# Mutations in an antibody Fv directed at a Pyrobaculum ferredoxin subunit

The target was a Pyrobaculum protein from the family of ferredoxin subunits of nitrite reductase and ring-hydroxylating dioxygenase.

Target sequence: MKIKIRDLPEVAIVPIPELEAFVVRRGGEVYVYRDECPHAFCNFTTAGQLEGDHIVCTCHWCKFDLRTGASLTPELTAEPLRKISYRVEGEYIVFT

Starting Fv, with VH and VL each numbered sequentially: VH: QVQLQESGPGLVKPSETLSLTCTVSGFTGTPYNDHWVRQAPGKGLEWLGVIGSYGRWEYNTPFTSRLTISVDTSKNQFSLKLSSVTAADTAVYYCARDDGSYIDHWGQGTLVTVSS VL: EIVLTQSPDFQSVTPKEKVTITCRASQSLKKFLHWYQQKPDQSPKLLIKHATELMSGIPSRFSGSGSGTDFTLTINSLEAEDAATYYCQQDLYLPLTFGQGTKLEIK

The predicted pose of the binder on its target:
């Protein structure tokens, strides 16, 4: 499975249902994570927001660093976002 | 107008497995989480567990060894199995659904009596 | 596990009076507390989500307030149909927990 990077909108949470994941394209970079919030049973594709360099789950307002996945609200959860493995080949994101 | 309906045997013998199914009809499409909650006669509400749309589950601590929650997406159903039941498991059992934020739909409940 | 303690356990009230039910949490819930109404032989019905947000179709005589550890459900002018048991519930932490319930009866 692969996704053409130019088809992704800038600074938006885009669902990848086949992987139970989402992708964000920002400033020439892409970030792919599991859709589930580490804190609770809530999904970024339905309740997520982008705020600068942060991704926020609005169910309980957990915040995560978009680039690293690290939690910025450790009082709610210390677990980071779960990364999805991919590689960039040309203008495509390729998943195994 | 999402609707949830519990079904299954109303009487279960001690030491056997309680098995219930919740059938979901109406609105579909968005990710959701499915819960089981019970209420012993004259008592309060007790949360049993949840299963998410991607198969992750969590069970309340007293039930971790006896409880299984599962989903059959092809039938729009989720189920409860509680093994090794006793009279203490007699209760009204509710299925419920949340949209990722809060529980917004409940089944009507089904009484399960554990009696020899 | 989060303990929710409601007060009172039971109250007999006269129609048109103001009723206040409290819920105290063992630790801060921010605003992640919900109020349910349960009538005999019925499933719970969500009245208020996130401490203060009245659900669609719920009469405006119901309101919620509070945050952190102390929360209040208010019925401004009680009607006979409001006779029920009321529960608070939190979903900030697993396991989900409910208060023990407050039963309201009409005099």
């Amino acid at each position: 499975m692969k996704i053409k990077i130019r088809d992704l909108p800038e600074v938006a949470i885009v669902p990848i249902p086949e992987l139970e994941a989402f992708v964000v394209r920002r400033g020439g970079e892409v970030y792919v994570y599991r859709d589930e919030c580490p804190h609770a049973f809530c999904n970024f594709t339905t309740a997520g927001q982008l705020e600068g360099d942060h991704i926020v789950c609005t169910c309980h307002w957990c915040k995560f660093d978009l680039r690293t996945g690290a939690s910025l609200t450790p009082e709610l959860t210390a677990e980071p976002l779960r990364k999805i493995s991919y590689r960039v080949e040309g203008e495509y994101i390729v998943f195994t | 107008q999402v609707q949830l309906q519990e079904s299954g045997p109303g009487l279960v013998k001690p030491s056997e497995t309680l098995s219930l199914t919740c059938t979901v009809s109406g609105f579909t499409g968005t990710p959701y989480n499915d819960h089981w909650v019970r209420q012993a006669p004259g008592k309060g509400l007790e949360w049993l567990g949840v299963i998410g749309s991607y198969g992750r589950w969590e069970y309340n601590t007293p039930f971790t060894s006896r409880l299984t929650i599962s989903v059959d997406t092809s039938k729009n159903q989720f189920s409860l199995k509680l093994s090794s039941v006793t009279a203490a498991d007699t209760a009204v059992y509710y299925c419920a659904r949340d949209d990722g934020s809060y529980i917004d739909h409940w089944g009507q409940g089904t009484l399960v009596t554990v009696s020899s | 596990e989060i303990v929710l303690t409601q007060s009172p356990d039971f109250q007999s009230v006269t129609p048109k009076e103001k009723v206040t039910i409290t819920c105290r949490a063992s630790q801060s819930l921010k605003k992640f507390l919900h109020w349910y109404q349960q009538k005999p032989d019925q499933s719970p019905k969500l009245l208020i989500k996130h401490a203060t947000e009245l659900m669609s179709g719920i009469p405006s005589r119901f309101s919620g307030s509070g945050s952190g550890t102390d929360f209040t459900l208010t019925i401004n002018s009680l009607e006979a149909e409001d006779a029920a048991t009321y529960y608070c519930q939190q979903d900030l932490y697993l396991p989900l927990t409910f208060g023990q319930g407050t039963k309201l009866e009409i005099k």

All structures and binding outcomes described here were computed predictions, and none was measured experimentally.

1. The first variant combined VH Gly52 to Ile with VH Tyr54 to Leu in CDR-H2. Gly52 had grazed target Phe41, while Tyr54 had rested against target Glu20, Asp35 and Glu36 and hydrogen-bonded to Asp35. Predicted binding was greatly reduced, and the starting Fv remained the working design. No reliable complex was modelled. Crowding near Phe41 or loss of the tyrosine's ring and hydroxyl could have been responsible.

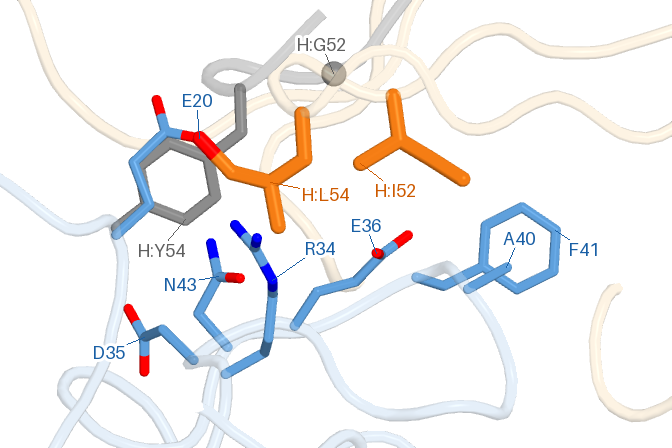
VH Gly52 to Ile and Tyr54 to Leu near target Glu20, Asp35, Glu36 and Phe41, with old side chains gray, new ones orange and target residues blue. Dashes in these pictures mark polar contacts in a single prediction; the text follows the consensus of the predictions, so the two can differ.

2. VH Arg56 to Met in CDR-H2 was paired with VL Phe32 to Tyr in CDR-L1. The arginine had contacted target Glu36 and Phe41, and the phenylalanine target Cys59 and His60. The pair sharply reduced predicted binding and was discarded. The Fv could not be placed with confidence. Removing a positive charge beside Glu36 may have hurt, but neither mutation was tested alone.

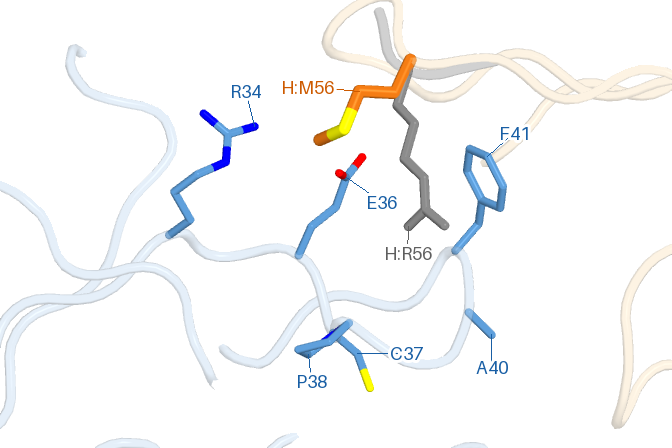
VH Arg56 to Met, overlaid on the earlier design's pose, near target Glu36 and Phe41.

3. In CDR-H3, VH Gly100, which lightly touched target Phe41, Cys42 and Cys59, was mutated to Tyr. Predicted binding was essentially unchanged, so glycine stayed. The ring lay against those residues and hydrogen-bonded to target Asn43, which VH Tyr54 now also reached. The cost of accommodating a large side chain may have offset these contacts.

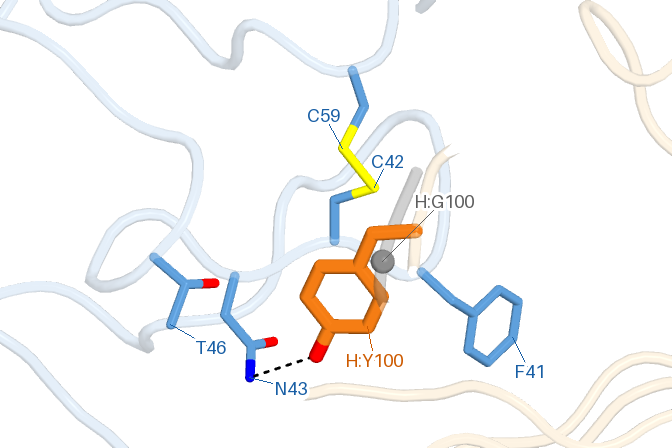
VH Gly100 to Tyr beside target Phe41, Cys42, Asn43 and Cys59.

4. VL Leu94 to Arg replaced a CDR-L3 side chain that leaned on target Phe41. Predicted binding improved greatly, and the variant became the working design. Arg94 hydrogen-bonded to the backbone of target Ala40, and VH Asn33 switched its hydrogen bond from the Phe41 backbone to that of Ala40. VH Arg56 gained a salt bridge with target Glu79, and VH Tyr54 met target Asn43. A side chain capable of polar interactions apparently suited the backbone of this target loop better than leucine did.

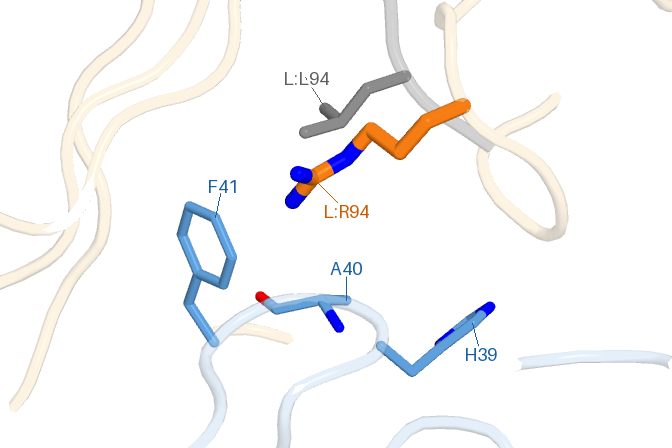
VL Leu94 to Arg with target His39, Ala40 and Phe41.

5. VH Gly100 to Tyr was tested on the new background, where the glycine skimmed target Cys42, Cys59 and His60. The mutation left predicted binding about the same and was not kept. Tyrosine contacted target Cys42, Thr46 and Cys59 and hydrogen-bonded to Asn43, but VL Asp91 lost a hydrogen bond to target His60, perhaps cancelling the gain.

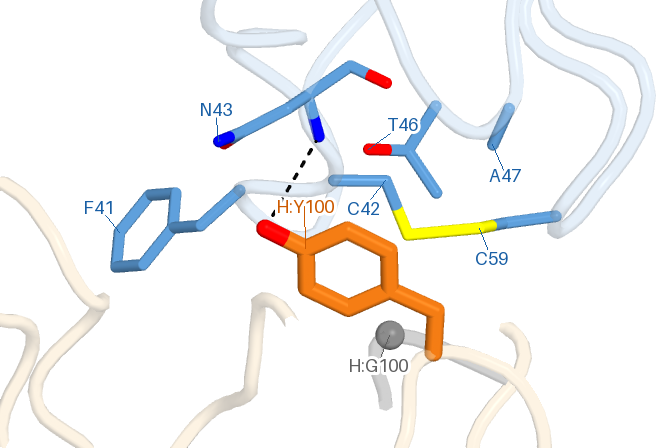
VH Gly100 to Tyr near target Cys42, Asn43, Thr46 and Cys59.

6. VL Phe32, whose ring sat against target His60, was mutated to Ser. Predicted binding was reduced, and phenylalanine was retained. Serine scarcely reached His60, and a new contact between VH Ser101 and target Cys59 did not compensate. The histidine probably benefited from the cover of a broad ring.

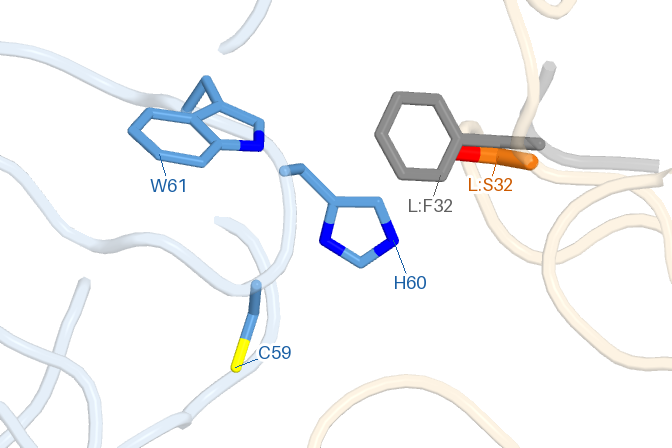
VL Phe32 to Ser with target Cys59, His60 and Trp61.

7. VL Arg94 to Met exchanged the side chain bonded to the target Ala40 backbone for a long, uncharged one. This reduced predicted binding, so arginine stayed. Methionine settled against target Phe41 as leucine had, VH Asn33 returned to the Phe41 backbone, and the contacts gained by VH Tyr54 and Arg56 in variant 4 disappeared. The reversal suggested that arginine's charged tip mattered beyond its length.

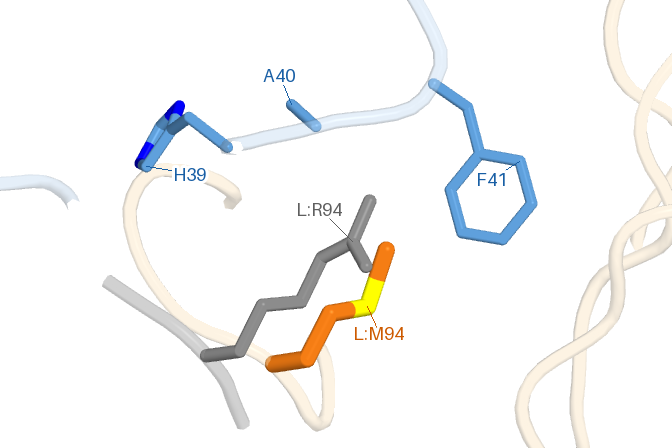
VL Arg94 to Met beside target His39, Ala40 and Phe41.

8. VH Asp99 to Val and VH Gly100 to Tyr were made together in CDR-H3. Asp99 had no persistent target contact, and Gly100 only brushed target Cys42, Cys59 and His60. Predicted binding improved, and both mutations entered the working design. Val99 grazed target Cys42 and Thr46, while Tyr100 lay on the target's helical Thr46 and Ala47. Among other shifts, VH Arg56 gained a salt bridge with target Glu36 and VH Asn33 regained its bond to the target Phe41 backbone, although VL Tyr93 left target Leu76. Since Tyr100 alone had been neutral, the gain appeared to require Val99, either in itself or through repositioning the ring.

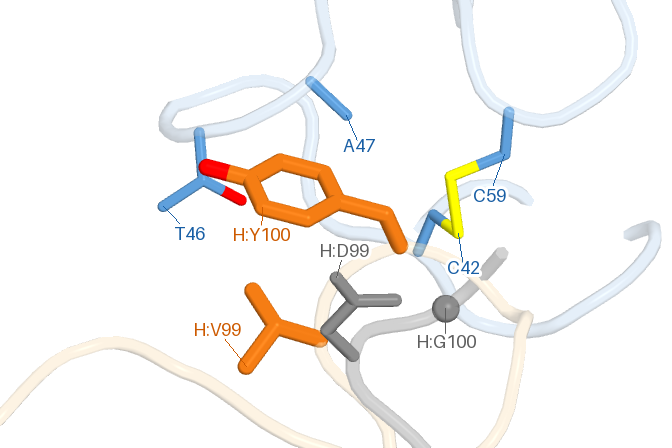
VH Asp99 to Val and Gly100 to Tyr with target Cys42, Thr46, Ala47 and Cys59.

9. VH Trp57 to Tyr altered a CDR-H2 residue in marginal contact with target Phe41. With predicted binding effectively unchanged, tryptophan was kept. Tyrosine was equally peripheral, which probably explained the tolerance, and a new hydrogen bond from the VH Tyr54 backbone to target Arg34 brought no evident benefit.

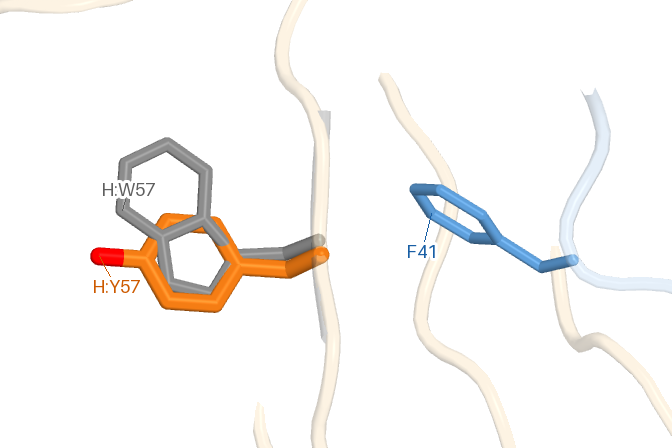
VH Trp57 to Tyr near target Phe41.

10. VH Tyr100, resting on target Thr46 and Ala47, was mutated to Asp. Predicted binding was reduced, and the variant was set aside. Aspartate left the helix and only skimmed target Cys42 and Cys59. VH Asn33 and Glu58 lost interactions with target Phe41, and VH Arg56 its salt bridge with target Glu36. A short, charged side chain seemed ill suited to covering the helix's methyl groups.

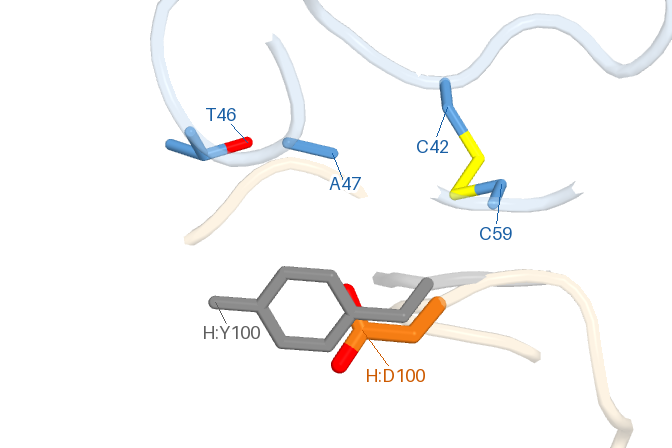
VH Tyr100 to Asp with target Cys42, Thr46, Ala47 and Cys59.

11. VH Glu58 to Leu changed a CDR-H2 residue flanking target Phe41. The result was reduced predicted binding, and glutamate remained. Leucine still contacted Phe41, but VL Arg94 lost its hydrogen bond to the target Ala40 backbone. The carboxylate may therefore have helped organize nearby polar side chains.

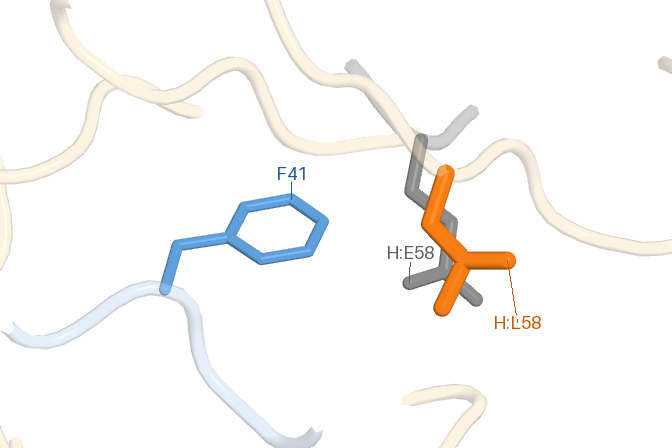
VH Glu58 to Leu beside target Phe41.

12. VH Tyr100 to Val substituted a small, branched side chain for the ring on target Thr46 and Ala47. Predicted binding was reduced, leaving tyrosine in place. Valine made only a glancing contact with target Cys59, suggesting that hydrophobicity was insufficient without the reach to meet the helix.

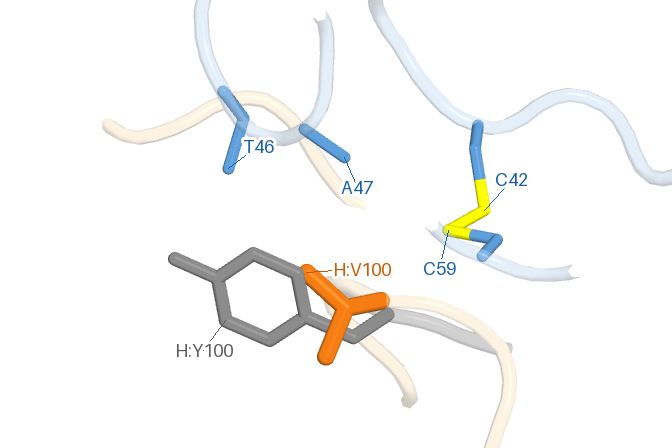
VH Tyr100 to Val near target Thr46, Ala47 and Cys59.

13. VH Tyr100 to Phe removed the hydroxyl from the same ring on target Thr46 and Ala47. Predicted binding was about the same, and the working design kept tyrosine. Phenylalanine preserved the helix contacts and also met target Cys59, implying that the ring mattered and the hydroxyl was dispensable.

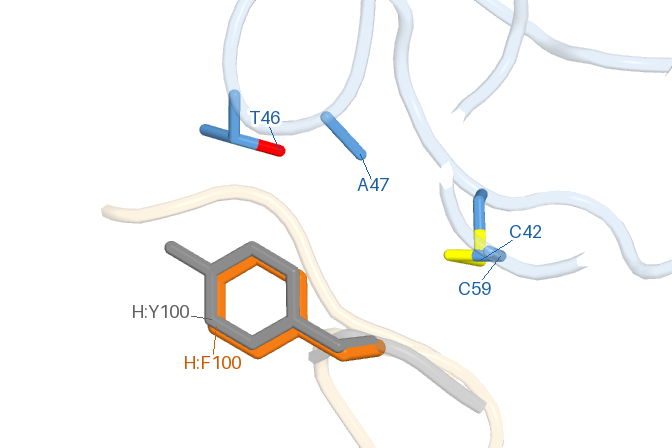
VH Tyr100 to Phe near target Thr46, Ala47 and Cys59.

14. VL Arg94 to Glu reversed the charge of the residue that touched target Ala40 and bonded to its backbone. The mutation improved predicted binding and was carried forward. Glu94 lay against target Phe41, and VH Tyr54 gained contact with target Glu36. VH Arg56 gave up target Glu79 and hydrogen-bonded to the backbone of target Cys37 and Ala40, while VH Asn33 lost its Ala40 bond. Glutamate may have steered Arg56 toward the loop. Either charge at VL position 94 could thus have promoted backbone hydrogen bonding in a way that leucine and methionine did not.

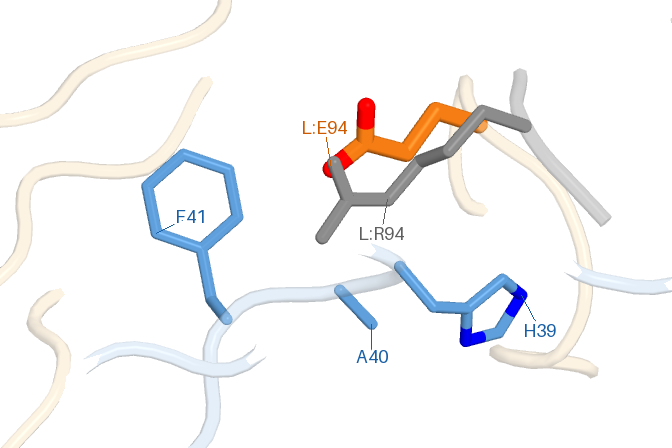
VL Arg94 to Glu with target His39, Ala40 and Phe41.

15. VH Glu58 to Tyr was combined with VH Val99 to Glu, at positions contacting target Phe41 and Thr46, respectively. Predicted binding was reduced, and neither was adopted. Tyr58 stayed against Phe41, whereas Glu99 hardly reached target Cys42 and Thr46, although the VH Pro31 backbone gained a hydrogen bond to Thr46. Either losing the acid at position 58 or restoring one at 99 could have been the cause.

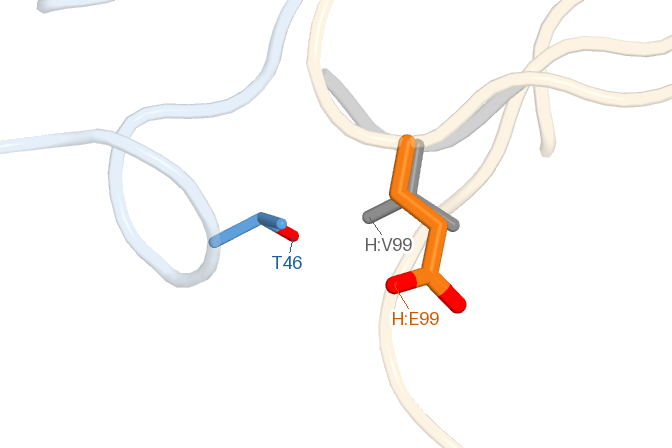
VH Val99 to Glu beside target Thr46.

16. VH Val50 to Leu in CDR-H2 accompanied VL Glu94 to Asn, and both original residues bordered target Phe41. Predicted binding was greatly reduced, so the working design stood. Leu50 still met Phe41, but Asn94 only brushed target His39. VH Arg56 lost its bonds to the target Cys37 and Ala40 backbone and returned to target Glu79. This fitted a role for Glu94 in positioning Arg56, although crowding by leucine could not be excluded.

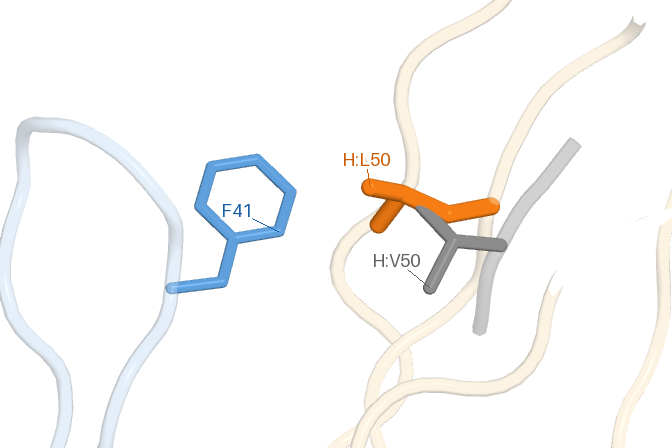
VH Val50 to Leu beside target Phe41.

The best design overall was variant 14, which differed from the start by VH Asp99 to Val, VH Gly100 to Tyr and VL Leu94 to Glu. Its predicted binding was greatly improved over the starting Fv, and its interface was modelled with confidence.

Final design: VH: QVQLQESGPGLVKPSETLSLTCTVSGFTGTPYNDHWVRQAPGKGLEWLGVIGSYGRWEYNTPFTSRLTISVDTSKNQFSLKLSSVTAADTAVYYCARDVYSYIDHWGQGTLVTVSS VL: EIVLTQSPDFQSVTPKEKVTITCRASQSLKKFLHWYQQKPDQSPKLLIKHATELMSGIPSRFSGSGSGTDFTLTINSLEAEDAATYYCQQDLYEPLTFGQGTKLEIK

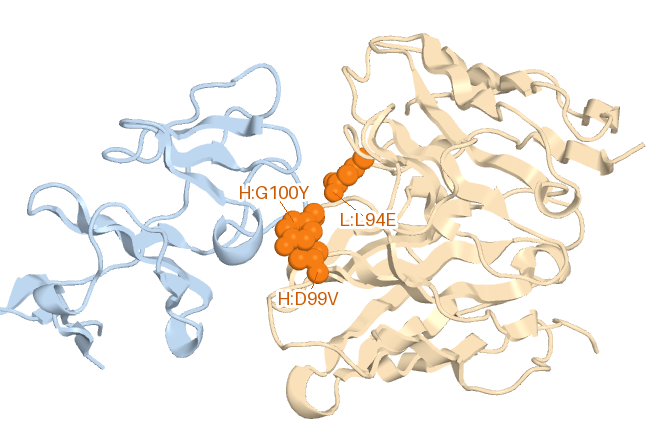
The final complex, with the target pale blue, the Fv pale orange and side chains that differ from the start as orange spheres.

Taken together, the predictions favored a binder that surrounded target Phe41 and hydrogen-bonded to the backbone of its loop. VH Asn33, Val50, Arg56 and Glu58 and VL Glu94 enclosed the ring, with Asn33 and Arg56 supplying backbone bonds. VL position 94 did best with a charged side chain, particularly glutamate, and VH position 58 preferred glutamate to leucine. At the target's Thr46 and Ala47 helix, the favored arrangement was valine at VH 99 beside tyrosine or phenylalanine at VH 100. On the flanks, VH Tyr54 met the target's acidic Glu20, Asp35 and Glu36, while the VL Phe32 ring covered target His60.

The predictions disfavored leucine or methionine at VL 94, serine at VL 32 and short side chains at VH 100 once Val99 was present. The largest predicted losses came from paired mutations at VH 52 and 54, at VH 56 and VL 32, and at VH 50 and VL 94, where blame could not be assigned to a single residue.